A tryptophan on a helical face marked the binding site on the target, a GIY-YIG domain-containing protein from Chitinophagaceae. The binder was a nanobody. All structures and effects on binding described here came from computational prediction, and none from a laboratory experiment.

Target sequence: MIYTVYILFAPQYNKHYTGFTTDLELRLKSHNEFGKDWTARYRPWKLIYTKEFDTKALAMAFEKWLKTGVGRDFVKTLPH

Starting nanobody: DVQLVESGGGLVNPGGSLRLSCAASGRNSKPKNMGWFRQAPGKEREFVVAISPAGFTVDAVSLEGRFTISRDNAKNTVYLQINSLRPEDTAVYYCASYDGGEAQGIPVPGYAAYWGQGTLVTVSS

Folding the sequences together gives this model.
């Protein structure tokens, strides 16, 4: 099973979101269309980064690492 | 506190390769998040690549995978392998260490806490 870590950017709010999923297409639709969580307030969201992992544990660890100061420096370099 | 010393810079021809080293020393020898930045003349210092204590890496996409970071925790040293060098890679390259690493899951922007003095890489044009 493939676990995808992803980063979204909300251009109108200059906001980022980092998560992971096993179904990226469905998760993106949730963020942009039918989901009810806090990310709905900042639509639309643009996908700017993905990385795939073979295990949930690796995906969770990488996601957590991206949420540190290193991740902030890295995200600035991505095409937005 | 942490002291960082870069080495390995010099003059290279386009298409060449260099390996930079960053030796870390100090009171706290626990492995930390480490990164490489660079600053070309007249430009802001920019992120190149970083590595976690566990070996995760991220690199600036614009650099097209030409920059590879690695670490040797036994030597408290990180390395930057630079391949396919281009004149625009001419810069002072800085090793950086991130302090704290975790502030209740709230990252501080640009929080590289310790910096080396830098090593100059010149790619002839």

Numbering ran sequentially along each chain, with no antibody scheme. The tryptophan, target W65, lay in a hydrophobic patch with L58, A61, F62, V70 and F74. The nanobody met it with N33 from CDR1 and S52, F56 and V58 from CDR2. Y98 of CDR3 reached target G69, V70 and D73, while framework residues F37, F47 and A60 together covered D73, F74 and T77. Each mutant was compared with the parent sequence, meaning the best design up to that point. All replacements were in the nanobody.

The first mutant, V108Y, replaced a CDR3 valine that made no steady contact with the target. It outperformed the starting design in silico and became the parent sequence. The tyrosine found no steady partner either, so direct contacts did not explain the gain.

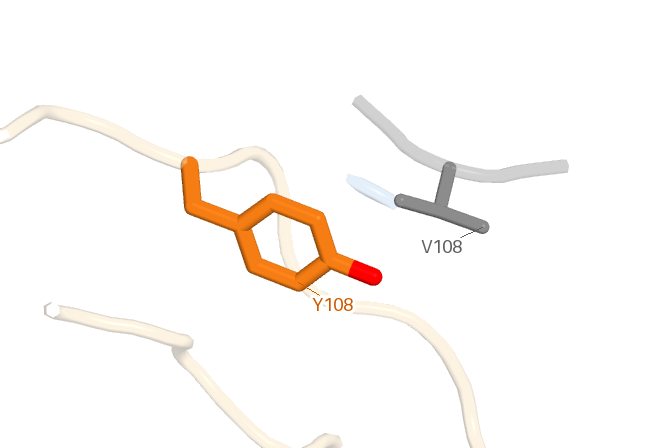
V108Y, with the old binder laid onto the new pose and no target residue near enough to draw; close-ups show old side chains in gray, new ones in orange and target residues in blue. Throughout, dashed lines are the polar contacts of just the one model drawn; the description keeps to bonds found in a majority of the models.

N33S, V58L and G110D came together. N33 had hydrogen-bonded to target W65 and leaned on V70, V58 had nestled against F62, W65 and F74, and G110 in CDR3 had grazed G69 and V70. The predicted effect was strongly negative, and the model could not place the nanobody reliably. Leucine may have fitted poorly among the aromatic rings, but no single replacement could be blamed.

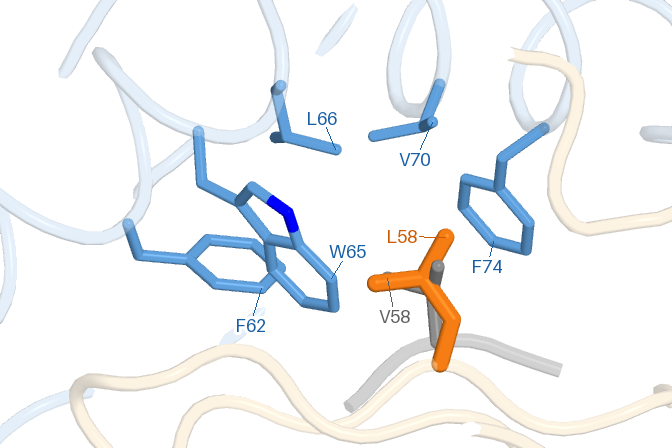
V58L beside target F62, W65, L66, V70 and F74.

Y111D put an acid in place of a CDR3 tyrosine that had no consistent target contact. It was predicted to weaken binding greatly, even though the aspartate formed a salt bridge with target R72. The contacts left this unexplained; perhaps the ring had supported the loop's shape.

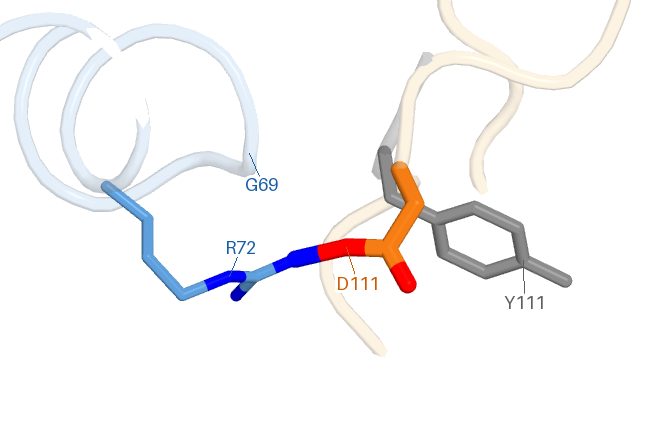
Y111D with target G69 and R72.

Another mutant combined F56V, T57S and Y98L. F56 had spread across target F53, L58, A61, F62 and W65, with its neighbor T57 brushing F62 and W65. Y98 had lain over G69, V70 and D73, hydrogen-bonding to the aspartate. This mutant underperformed badly in silico and gave no trustworthy complex. Losing both rings and the tyrosine hydroxyl probably stripped away too much of the interface.

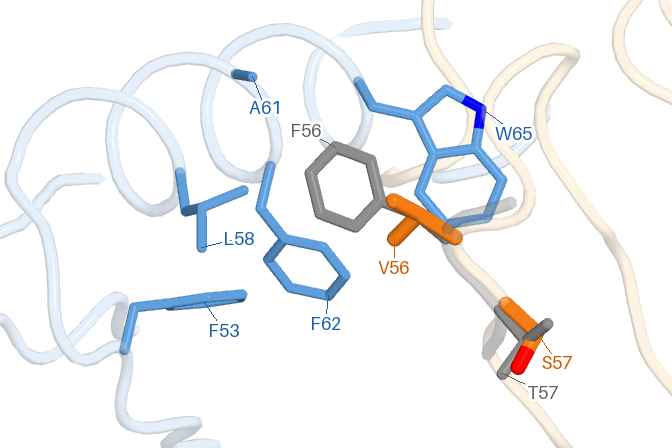
F56V and T57S laid onto the earlier pose, against target F53, L58, A61, F62 and W65.

N33Q lengthened the amide that bonded to target W65. It was accompanied by D59E, at a CDR2 residue just touching F74, and G110L, at the glycine near G69 and V70. The combination was predicted to weaken binding. Q33 kept the W65 hydrogen bond, added one to T68 and packed on W65 and V70, and nanobody A50 gained contact with W65. E59 still only grazed F74, while L110 had no steady partner. The added contacts evidently did not outweigh some cost that the interface left unclear.

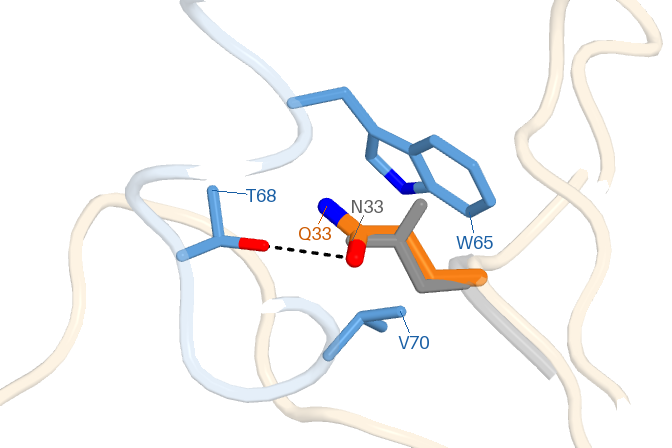
N33Q with target W65, T68 and V70.

T57K, D59S and G110F changed residues with only glancing contacts: T57 with target F62 and W65, D59 with F74, and G110 with G69 and V70. Their joint predicted effect was sharply negative. K57 and S59 remained marginal, while F110 packed on D73, the nanobody shifted, and its A50 lost contact with V70. Accommodating a ring in place of glycine may have displaced the binder, though that replacement was not isolated.

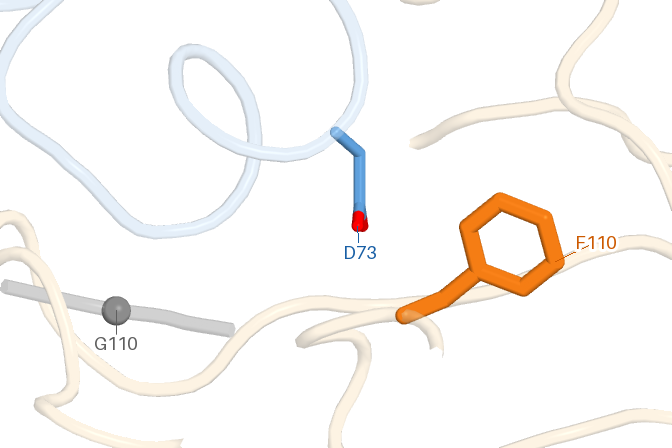
G110F beside target D73, with the old binder laid onto the new pose.

S52V altered only the small CDR2 serine that rested against target W65. Binding was predicted to weaken severely, and no dependable pose emerged. A hydrophobic side chain might seem a natural partner for tryptophan, but the space probably suited serine's small size, and perhaps its hydroxyl too.

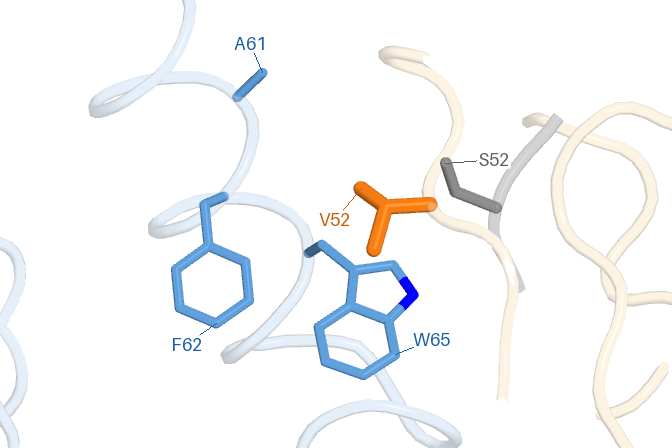
S52V near target A61, F62 and W65.

Y98L returned alongside G110M and Y111R, all in CDR3. Y98 had packed on target G69 and V70 and bonded to D73, G110 had lightly touched the first two, and Y111 had no stable partner. The mutant fell far short of the parent sequence in silico, with its placement uncertain. Leucine could not supply the hydrogen bond to D73, and an arginine near target R72 may have added repulsion.

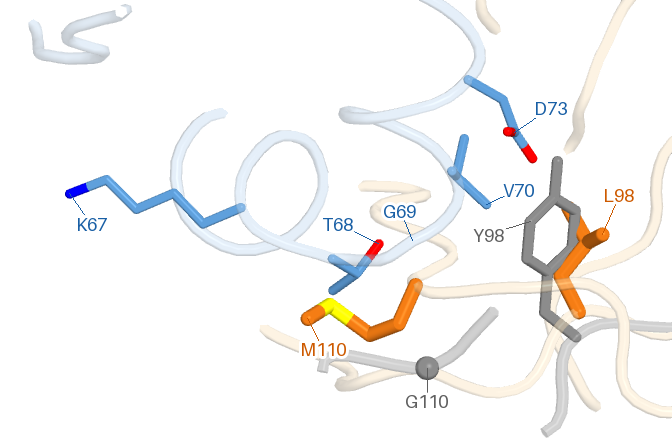
Y98L and G110M laid onto the earlier pose, with target K67, T68, G69, V70 and D73.

S52G, V58T and Y111M removed the serine side chain beside target W65, the valine against F62, W65 and F74, and the tyrosine without a steady contact. The predicted effect was heavily negative, and the model settled on no convincing arrangement. Glycine may have left a gap, and threonine, although shaped like valine, would have brought a hydroxyl into a hydrophobic patch. Their shares could not be separated from that of Y111M.

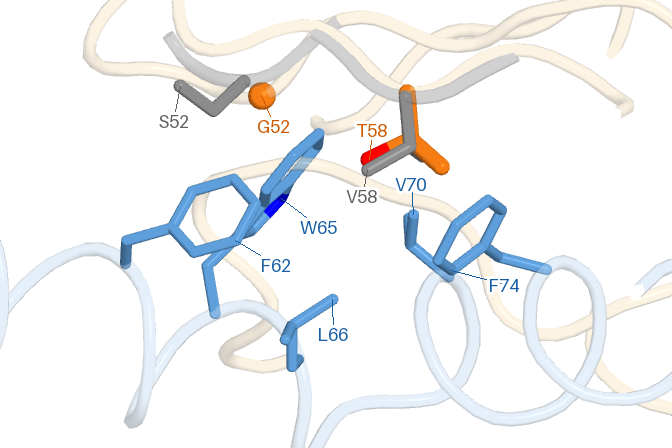
V58T and S52G laid onto the earlier pose, near target F62, W65, L66, V70 and F74.

S52Q offered a longer polar side chain where serine touched target W65. It too underperformed by a wide margin in silico, leaving the complex poorly defined. Since both a polar and a hydrophobic enlargement had fared badly on their own, limited room seemed the simplest explanation.

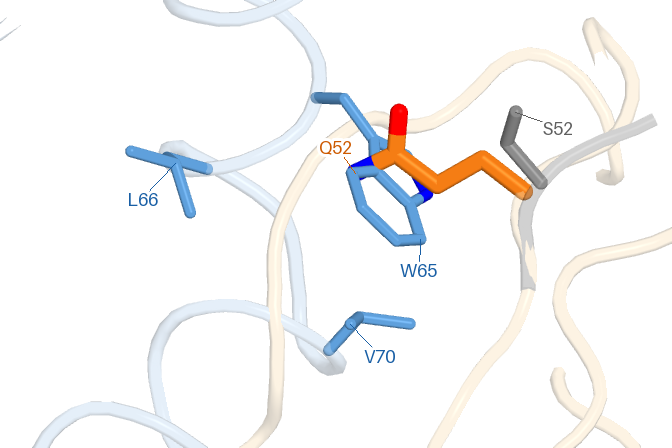
S52Q laid onto the earlier pose, beside target W65, L66 and V70.

A50F, F56M and Y98N were then combined. A50 in CDR2 had packed on target V70, F56 had covered F53 and the patch from L58 to W65, and Y98 had met G69, V70 and D73. Together they were predicted to weaken binding drastically, and no credible docking resulted. A ring may have crowded the alanine's space, while methionine and asparagine probably could not reproduce the broad aromatic surfaces they replaced.

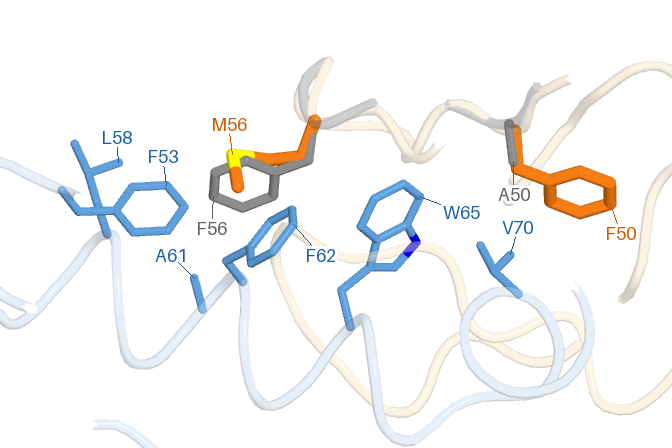
F56M and A50F laid onto the earlier pose, with target F53, L58, A61, F62, W65 and V70.

F56P and T57S revisited the CDR2 pair facing target F62 and W65, joined by Y111W at the tyrosine lacking a regular partner. This mutant performed far below the parent sequence in silico and could not be positioned with confidence. Proline would have both reduced the hydrophobic cover and constrained the backbone, a plausible cause that was not tested alone.

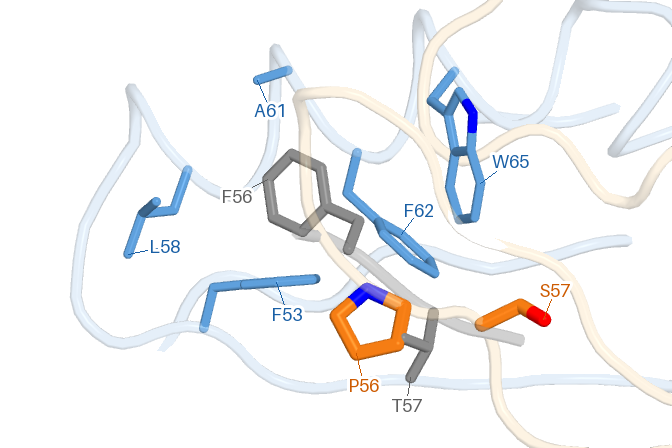
F56P and T57S laid onto the earlier pose, facing target F53, L58, A61, F62 and W65.

N33S and G110D reappeared, this time with I106Y. N33 had bonded to target W65 and touched V70, G110 had skimmed G69 and V70, and I106 in CDR3 had made no lasting contact. The predicted effect was positive, and all three were carried into the new parent sequence. S33 kept the W65 hydrogen bond, D110 packed on T68, and nanobody A50 gained contact with W65, while Y106 had no steady partner. The smaller serine may have allowed a closer fit, though no replacement could take the credit alone. The result also cast suspicion on V58L in the earlier mutant sharing N33S and G110D, unless I106Y had rescued that pair.

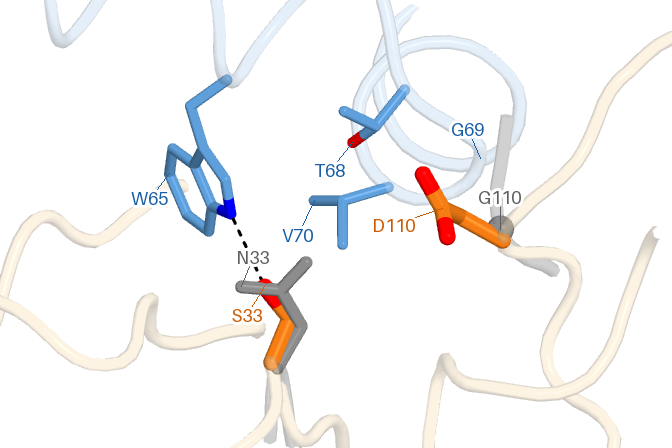
N33S and G110D with target W65, T68, G69 and V70.

Y111D was repeated in this background, where Y111 now packed on target R72. Once more it was predicted to weaken binding substantially. The salt bridge to R72 formed again, and the backbone of nanobody P109 gained a hydrogen bond to that arginine. In both backgrounds, the tyrosine apparently supplied something that charge pairing could not, possibly support for the loop.

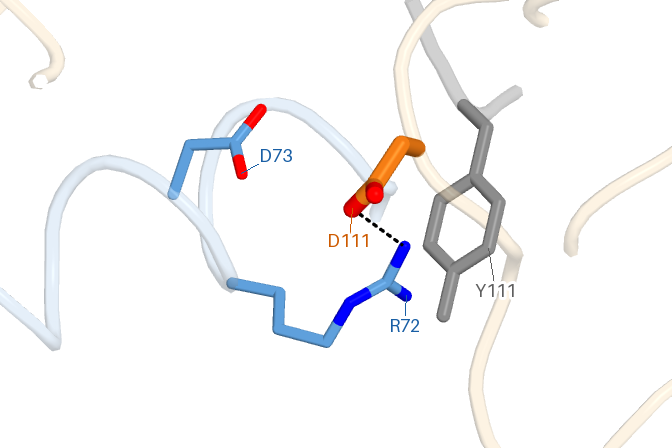
Y111D with target R72 and D73.

S33R, Y98T and Y111H replaced the serine bonded to target W65, the tyrosine over G69, V70 and D73, and the tyrosine against R72. The mutant underperformed markedly in silico, with no reliable binding mode. Arginine may have been too large beside W65, and threonine was probably too short to reach D73, but the causes could not be separated.

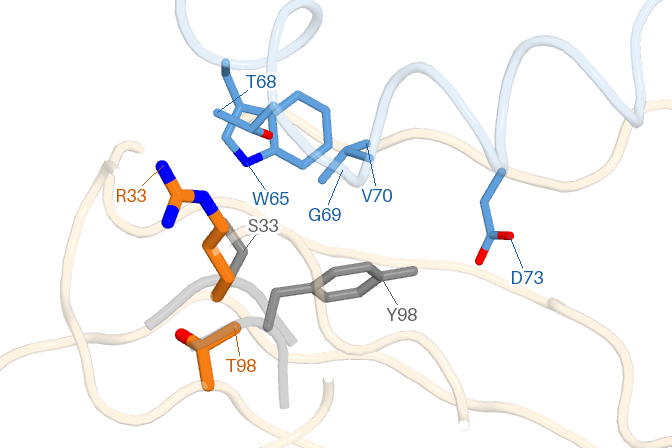
Y98T and S33R near target W65, T68, G69, V70 and D73.

A112Y enlarged a CDR3 alanine that had no persistent target contact. Its predicted effect was strongly negative, and the nanobody's position became uncertain. No lost side-chain contact accounted for this; the ring may have clashed with the target or disturbed the loop.

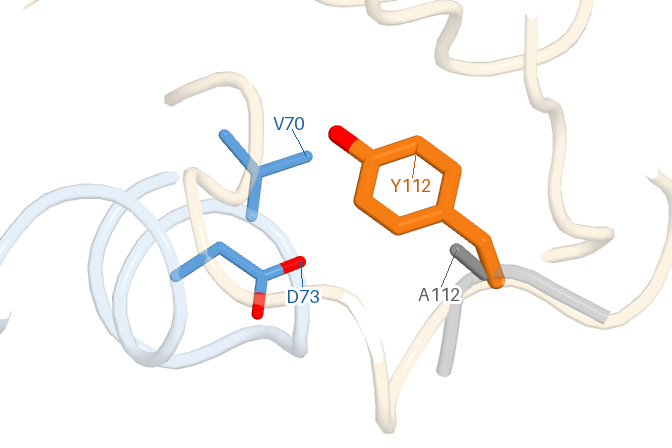
A112Y laid onto the earlier pose, near target V70 and D73.

P109G loosened CDR3 at a proline that only brushed target R72. Predicted binding was essentially unchanged, and the parent sequence was kept. The G109 backbone hydrogen-bonded to K76, and nanobody Y111 gained packing on G69 and a backbone hydrogen bond to D73. However, nanobody D110 came close to the like-charged D73, and A50 lost V70. These gains and losses may have canceled out.

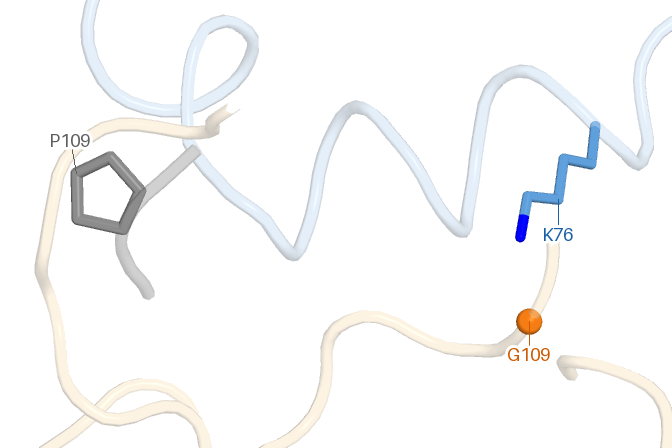
P109G beside target K76, with the old binder laid onto the new pose.

The best design overall carried N33S, I106Y, V108Y and G110D. It far outperformed the starting nanobody in silico and had a confidently predicted interface, in which Y108 as well as Y111 packed on target R72.

Final nanobody: DVQLVESGGGLVNPGGSLRLSCAASGRNSKPKSMGWFRQAPGKEREFVVAISPAGFTVDAVSLEGRFTISRDNAKNTVYLQINSLRPEDTAVYYCASYDGGEAQGYPYPDYAAYWGQGTLVTVSS

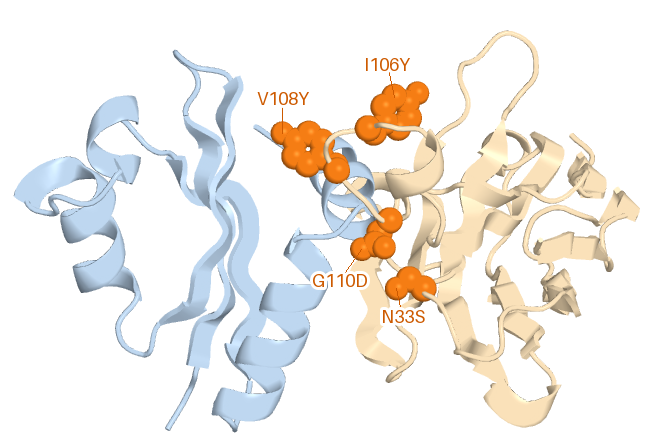
The final complex, with the target in pale blue, the binder in pale orange and side chains differing from the start as orange spheres.

For this target, the predictions favored a close fit around W65. On the nanobody, that meant a small hydrogen-bonding residue at 33, alanine at 50, serine at 52, a broad aromatic ring at 56 and a compact hydrophobic valine at 58. They also favored Y98, with its ring over target G69 and V70 and its hydrogen bond to D73, tyrosines at 108 and 111 beside R72, and aspartate at 110 against T68. Much of this rested on combined replacements, and the framework contacts from F37, F47 and A60 were never varied. The clearest things to avoid, each shown by a single replacement, were a larger side chain at 52, a bulky ring at 112, and trading Y111 for an acid, even one that formed a salt bridge.